# A Minibinder Against a Rhodanese-like Domain

The target was a rhodanese-like domain-containing protein from Fodinibius.

Target sequence: MQRISATHLHDRMTSENRPVLINALSEEAFEAKRIPGSINITEHNLECATNVIPDKDQDIVVYCANADCDASPKLAEKLTEMGYNNVWDFEEGLAGWRSEGYRLTGTDVS

Starting binder: SFASFGKAEQRLMMTILRILMREVAAIYQKHGDRVSQADVFNEMKRRADELAGGRLSEAAIRWILMNIKHYIQYQKTEARARRERQQ

Folding the sequences together gives this model.
């Protein structure tokens, strides 16, 4: 499984072939605070990924709250097991994104 | 889960899901990211009931709408990315 830094993810999100960015936290956490351009998929509704992202070669980045959160590496592993060939874990998560000064969005971001 | 539904019900669920996904994509292609997720979701809920014609359980409809909710998120983020690249 591949890892990606906050600065590389930020560059990828503005590129021509940006990845599908998955927030692995609860729906409540996702709505409150997330990286712009995220969609919310967890282990509990993972089957939705096959309908939303039918191309198994699509680049996918998964993240959660911070480097101590294991929801994102676990979800990334499960996506790989489902046949997705290009899955990355943004291990630093929301904490790393914020520490670089990049914008977050959501109901708790003002 | 999808696996728990009968095979005939599964086939109708997938048919409706594919129709709704096409409708969602068309909405965001036509209107960009200016259309709210809630408005699109409410229209898709109405369309799902119409297409099902009473032939699906409530659980099956909820399954379809869970997938559509995620697809709406995806389509809106893609539409926004397209607009921002044009700036």
């Amino acid at each position: 499984m591949q890892r990606i830094s906050a600065t590389h993810l930020h560059d990828r999100m503005t590129s021509e072939n940006r990845p599908v960015l998955i927030n692995a936290l609860s729906e409540e956490a996702f709505e409150a605070k997330r990286i712009p351009g995220s969609i919310n998929i967890t282990e509990h509704n993972l089957e939705c990924a096959t309908n939303v992202i039918p191309d198994k070669d699509q680049d996918i980045v998964v993240y959660c709250a911070n480097a101590d959160c294991d929801a994102s590496p676990k979800l990334a592993e499960k996506l790989t097991e489902m046949g997705y060939n290009n899955v990355w874990d943004f291990e630093e998560g929301l904490a790393g994104w914020r520490s670089e000064g990049y914008r977050l969005t959501g109901t708790d971001v003002s | 889960s999808f696996a728990s539904f009968g095979k005939a019900e599964q086939r109708l669920m997938m048919t409706i899901l594919r129709i709704l996904m096409r409708e969602v994509a068309a909405i965001y292609q036509k209107h960009g990211d200016r259309v709210s997720q809630a408005d699109v979701f409410n229209e898709m809920k109405r369309r799902a009931d119409e297409l099902a014609g009473g032939r699906l359980s409530e659980a099956a409809i909820r399954w379809i709408l869970m997938n559509i909710k995620h697809y709406i998120q995806y389509q809106k983020t893609e539409a926004r990315a397209r607009r921002e690249r044009q700036q």

All structures and binding effects described here were computed rather than measured.

## Helix 1 and the middle of helix 3

The T15I mutant was predicted to bind the target less well than the starting design. Neither threonine nor isoleucine at this position in the binder's helix 1 made a steady contact with the target, so the contacts did not explain the loss.

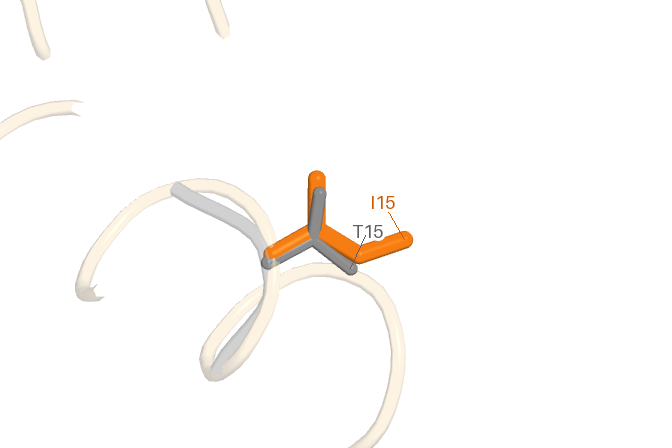
T15I, with no target residue near enough to draw; close-ups show the old side chain in gray, the new one in orange and target residues in blue. Throughout, dashed lines are the polar contacts of just the one model drawn; the discussion ignores those that don't recur across predictions.

Modeling suggested that, upon Q73I, the binder lost much of its affinity. In helix 3, Gln73 had lain against the target's Phe30 and Ile39 while hydrogen-bonding to the backbone of Asn40. The mutant could not be placed reliably on the target. Isoleucine offers a nonpolar surface but no side-chain hydrogen bond, which suggested that the glutamine amide mattered.

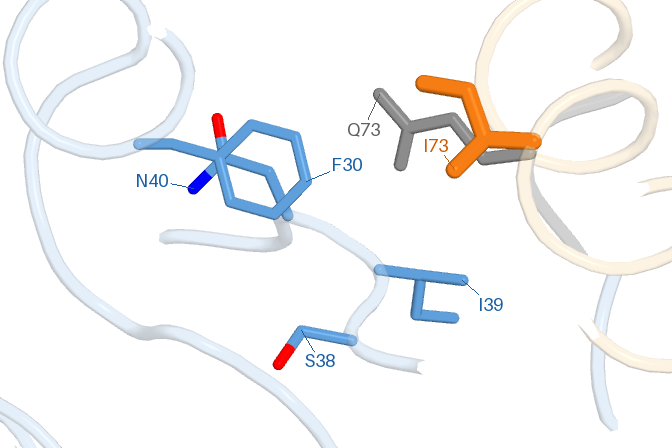
Q73I laid onto the earlier pose, with target Phe30, Ile39 and Asn40.

Y74M left predicted affinity lower than before. The binder's Tyr74 had covered target Val20 and Val52, and with methionine no dependable binding mode emerged. A flexible chain probably made a poor substitute for a flat, rigid ring on these valines.

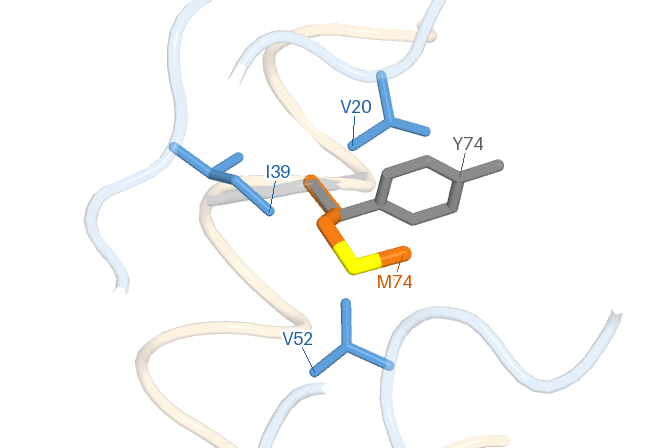
Y74M laid onto the earlier pose, with target Val20, Ile39 and Val52.

The computed effect of L20V on binding was strongly favorable. Neither leucine nor valine at this helix 1 position touched the target consistently, but the neighboring binder residue Met21 now rested against target Asn51. The smaller side chain may have acted indirectly, by changing how helix 1 settled. This mutant replaced the starting design as the running best.

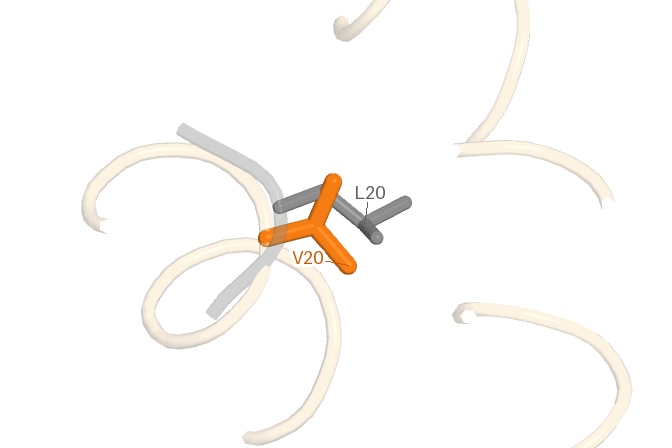
L20V, with no target residue near enough to draw.

## Helix 3 from Asn67 to Thr77

The N67M mutant's predicted affinity decreased sharply. The binder's Asn67 had sat against target Cys48 and formed a hydrogen bond with Asn51, and the mutant had no well-defined position on the target. Methionine is longer and lacks the amide, so the site seemed to call for a compact polar group.

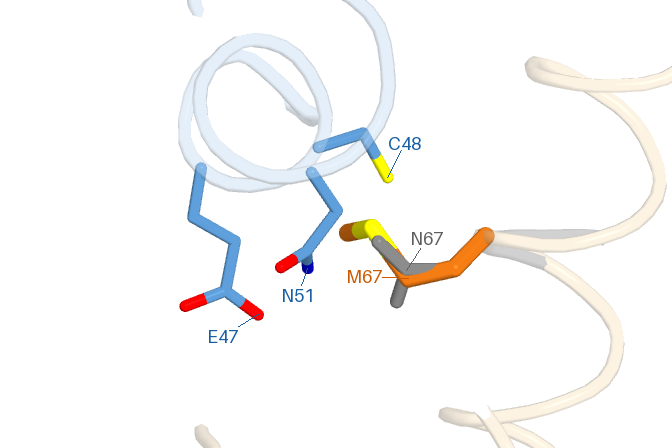
N67M laid onto the earlier pose, with target Glu47, Cys48 and Asn51.

The Y74W mutant was expected to bind far more weakly than the running best. Here the binder's Tyr74 had contacted target Ile39 and Val52, whereas tryptophan left the arrangement of the complex uncertain. Since methionine had also fared badly, the site probably selected for tyrosine's size and shape rather than hydrophobicity alone.

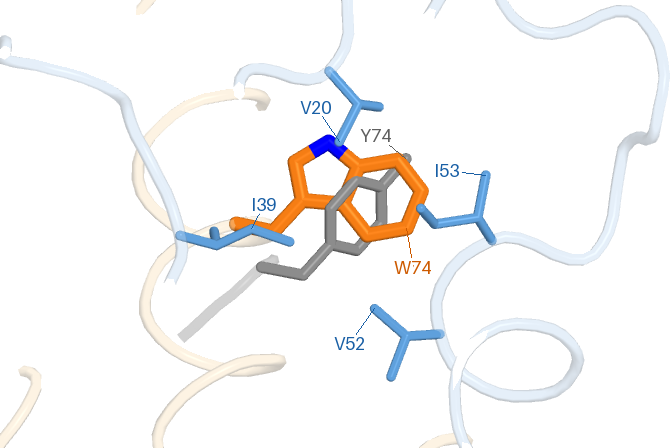
Y74W, with target Val20, Ile39, Val52 and Ile53.

Modeling suggested that, upon T77A, the binder retained about the same affinity. The binder's Thr77 had touched target Gly37 and Ile39, and alanine kept only the Gly37 contact, so the hydroxyl and extra methyl group apparently contributed little. In this mutant, binder Arg80 also came close to the like-charged target Arg103. The mutation was not carried forward.

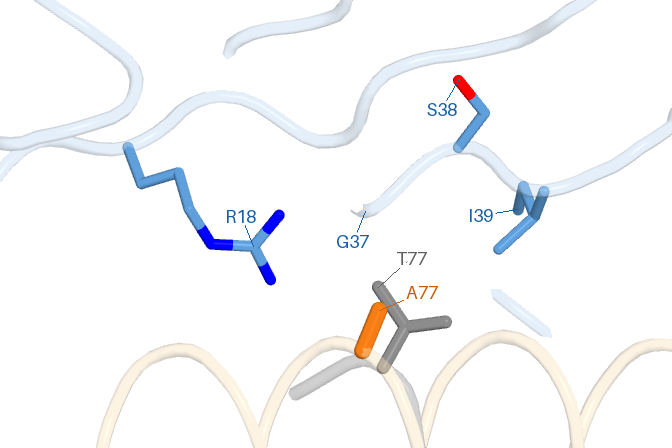
T77A, with target Arg18, Gly37 and Ile39.

## The N-terminal loop

F2S left modeled affinity far lower than before. Phe2, in the binder's N-terminal loop, had only grazed target Glu47. Serine instead lay against target His44, and the binder adopted a different pose. The ring may have mattered more for maintaining the binding arrangement than its slight contact implied.

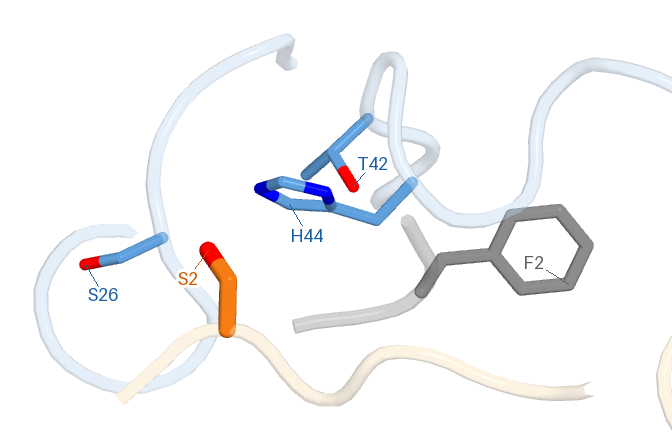
F2S, with the old binder laid onto the new pose and target Ser26, Thr42 and His44.

The predicted effect of F2A was strongly unfavorable. The binder again took up a different pose, exchanging the light touch of Phe2 on target Glu47 for a marginal one between alanine and His44. With both a polar and a nonpolar small residue faring badly, the likely cause was the missing ring.

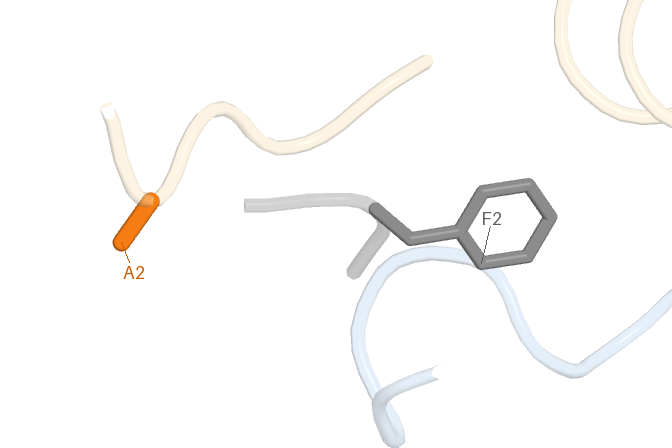
F2A, with the old binder laid onto the new pose and no target residue near enough to draw.

## The later turns of helix 3 and the helix 1 contact

The A81N mutant was predicted to bind more weakly. The binder's Ala81 had rested on target Arg18, whereas asparagine lay against Gly37 and hydrogen-bonded to the backbone of Gly37 and Ser38. The pose shifted, giving binder His70 contacts with target Asn45 and Cys48, and binder Gln73 a hydrogen bond to target Asn40.

However, binder Leu17 parted from target Asn51, binder Lys69 lost its salt bridge to target Glu27, and binder His70 lost its bond to the target's Asn40 backbone. The new hydrogen bonds apparently did not repay the cost of displacing established contacts.

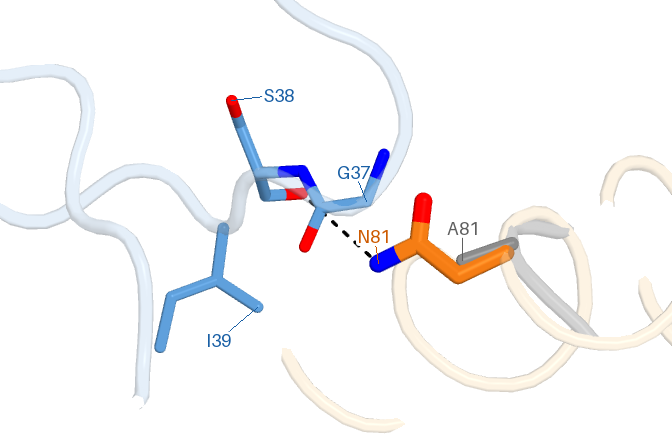
A81N, with the old binder laid onto the new pose and target Gly37, Ser38 and Ile39.

Modeling suggested that, upon Q73K, the binder lost a great deal of affinity, and no reliable complex was obtained. Lysine can donate hydrogen bonds, but it is longer than glutamine and would bring a charge beside the target's nonpolar Phe30 and Ile39. Together with Q73I, this suggested a need for a neutral side chain able both to lie on that surface and to bond to the Asn40 backbone.

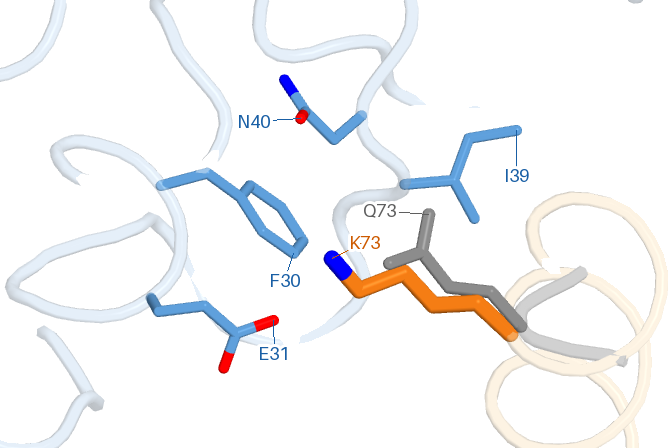
Q73K laid onto the earlier pose, with target Phe30, Glu31, Ile39 and Asn40.

L17A left computed affinity much lower than before. Leu17, in the binder's helix 1, had leaned on target Asn51, and the alanine mutant could not be positioned with any certainty. The lost bulk may have served both to reach the target and to brace the binder's helices.

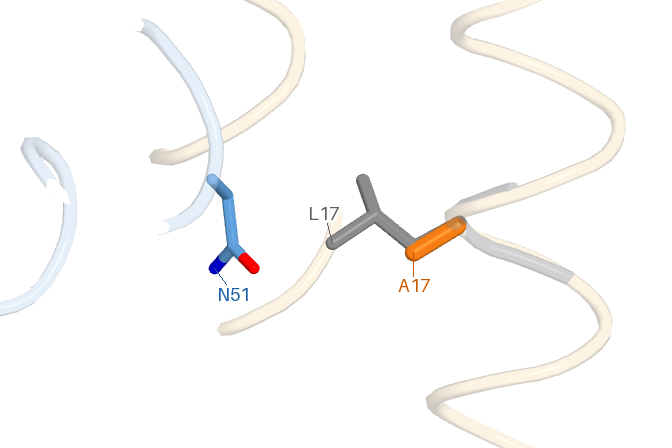
L17A laid onto the earlier pose, with target Asn51.

The modeled effect of R80E was favorable. Neither arginine nor glutamate at this helix 3 position held a steady target contact, although binder His70 gained one with target Cys48. Because Arg80 had approached target Arg103 in the T77A mutant, relief of charge repulsion was a plausible but unproven explanation. L20V+R80E became the running best.

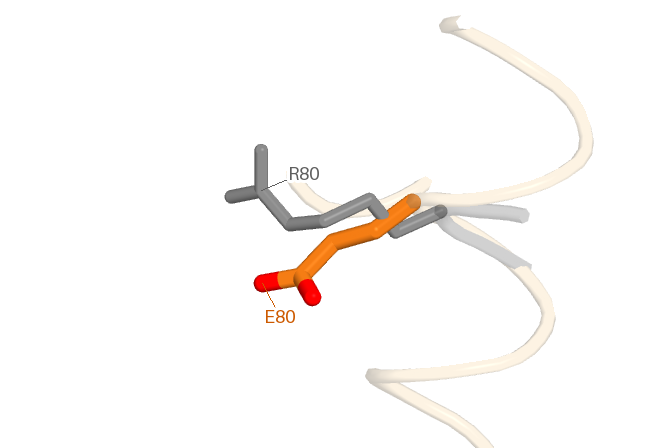
R80E, with no target residue near enough to draw.

## The surface around target Val52 and Cys48

When Y74W was tried on this new background, predicted affinity decreased steeply. The binder's Tyr74 had touched only target Val52, while tryptophan spread over Val20, Ile39, Val52 and Ile53. The broader contact did not account for the loss, though the larger ring may have fitted only with strain.

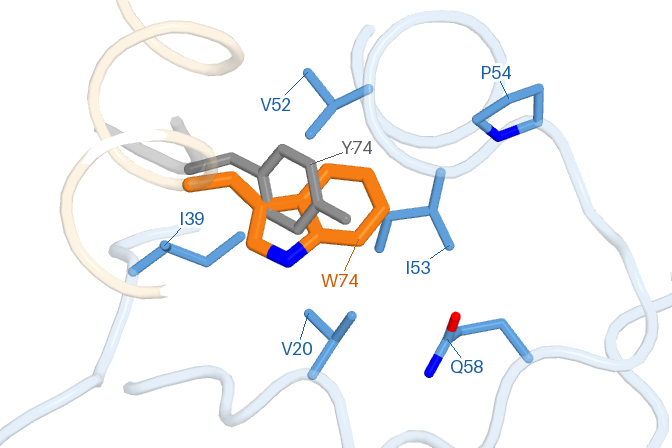
Y74W, with target Val20, Ile39, Val52 and Ile53.

The H70L mutant was predicted to bind better. His70, in the binder's helix 3, had hydrogen-bonded to target Asn45 and the Asn40 backbone, and had lain against Asn45 and Cys48. Leucine gave up both bonds and nestled among target Ile39, Ile41, Cys48 and Val52. Hydrogen bonds at an interface must offset the loss of bonds to water, and covering this nonpolar patch was probably the better trade. L20V+H70L+R80E became the running best.

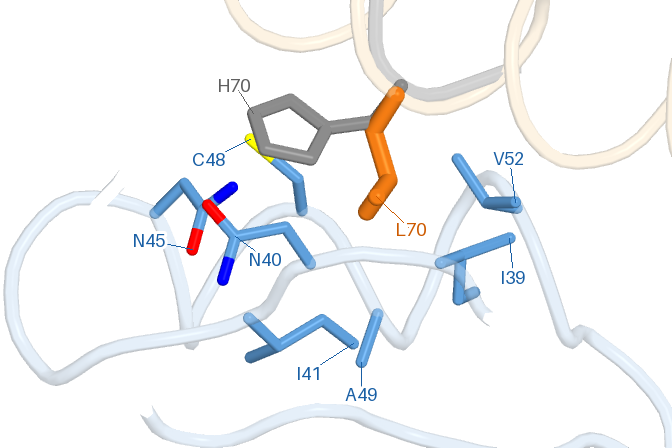
H70L, with target Ile39, Ile41, Asn45, Cys48 and Val52.

Modeling suggested that, upon F2W, the binder's affinity was essentially retained. The backbone of binder Phe2 had been hydrogen-bonded to target Glu47. Tryptophan only brushed that residue, while binder Met66 gained a contact with it. Set beside serine and alanine, this suggested that position 2 needed a large, perhaps aromatic, side chain. The running best kept phenylalanine.

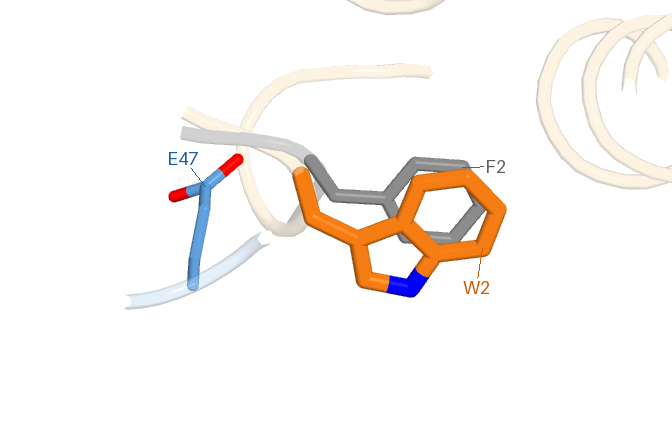
F2W, with target Glu47.

M66N left predicted affinity about where it was. Met66, in the binder's helix 3, had lain across target Asn45 and Cys48, and the shorter asparagine scarcely reached Cys48. These contacts therefore seemed to add little, and the mutation was not adopted.

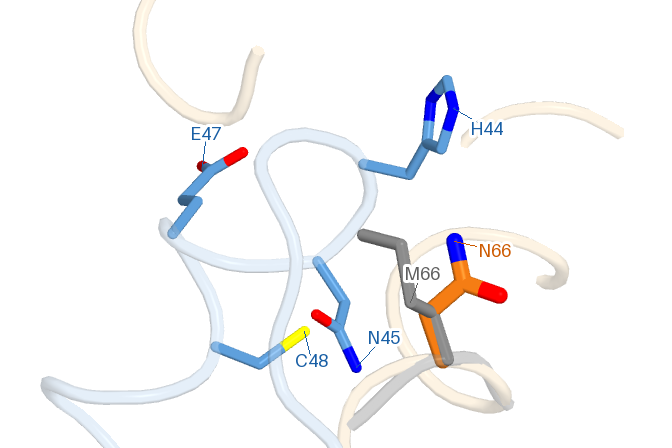
M66N, with target Asn45, Glu47 and Cys48.

The computed effect of Y71M on binding was roughly neutral. Methionine in helix 3 touched target Val52 as tyrosine had, and binder Met21 gained a contact with target Asn51. Unlike position 74, this site appeared to accept a nonpolar chain in place of a ring. The running best was unchanged.

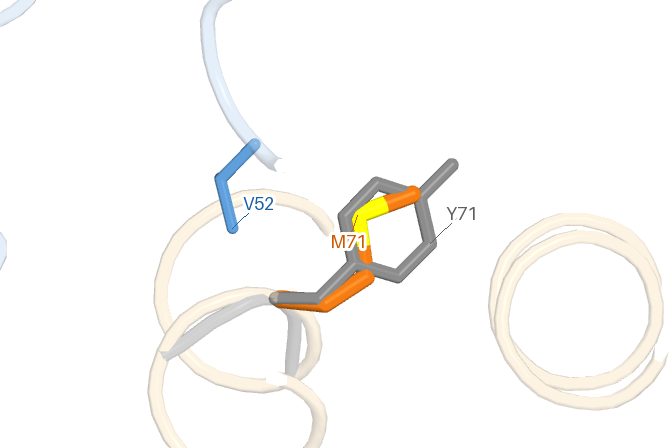
Y71M, with target Val52.

## The interface as a whole

The best design overall was L20V+H70L+R80E. It was predicted to bind far better than the starting design, with a confidently modeled interface.

Final binder: SFASFGKAEQRLMMTILRIVMREVAAIYQKHGDRVSQADVFNEMKRRADELAGGRLSEAAIRWILMNIKLYIQYQKTEAEARRERQQ

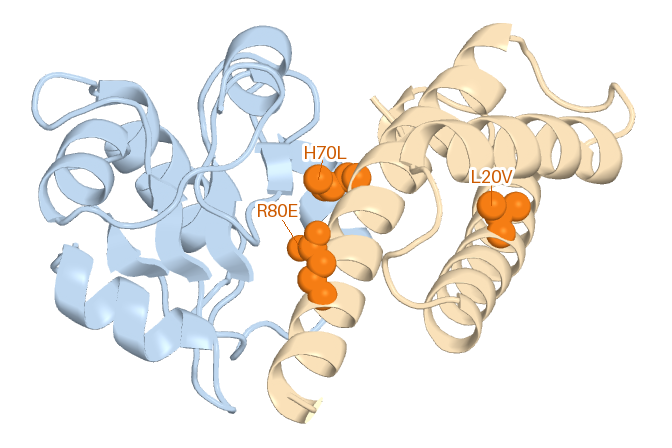
The final complex, with the target in pale blue, the binder in pale orange and side chains that differ from the start as orange spheres.

The predictions favored an interface carried mainly by helix 3. On the target's nonpolar patch, they preferred leucine at binder position 70, facing Ile39, Ile41, Cys48 and Val52, and tyrosine at position 74, against Val52. Neutral amides were preferred nearby: binder Asn67 for target Asn51, and binder Gln73 for target Phe30, Ile39 and the Asn40 backbone.

Outside helix 3, the models favored Leu17 against target Asn51 and a large aromatic residue at binder position 2. Binder Val20 and Glu80 helped without steady contacts of their own, and positions 66, 71 and 77 each tolerated the one substitution tried. Binder Trp63, Lys69 and Glu78 paired with target Glu47, Glu27 and Arg18, respectively, but were never varied.

The predictions argued against shrinking binder positions 2 or 17, replacing the amides at 67 or 73, and putting methionine or tryptophan at 74. They also disfavored isoleucine at 15 and asparagine in place of the small Ala81. Additional contacts were worth little in the models when they came at the expense of fit.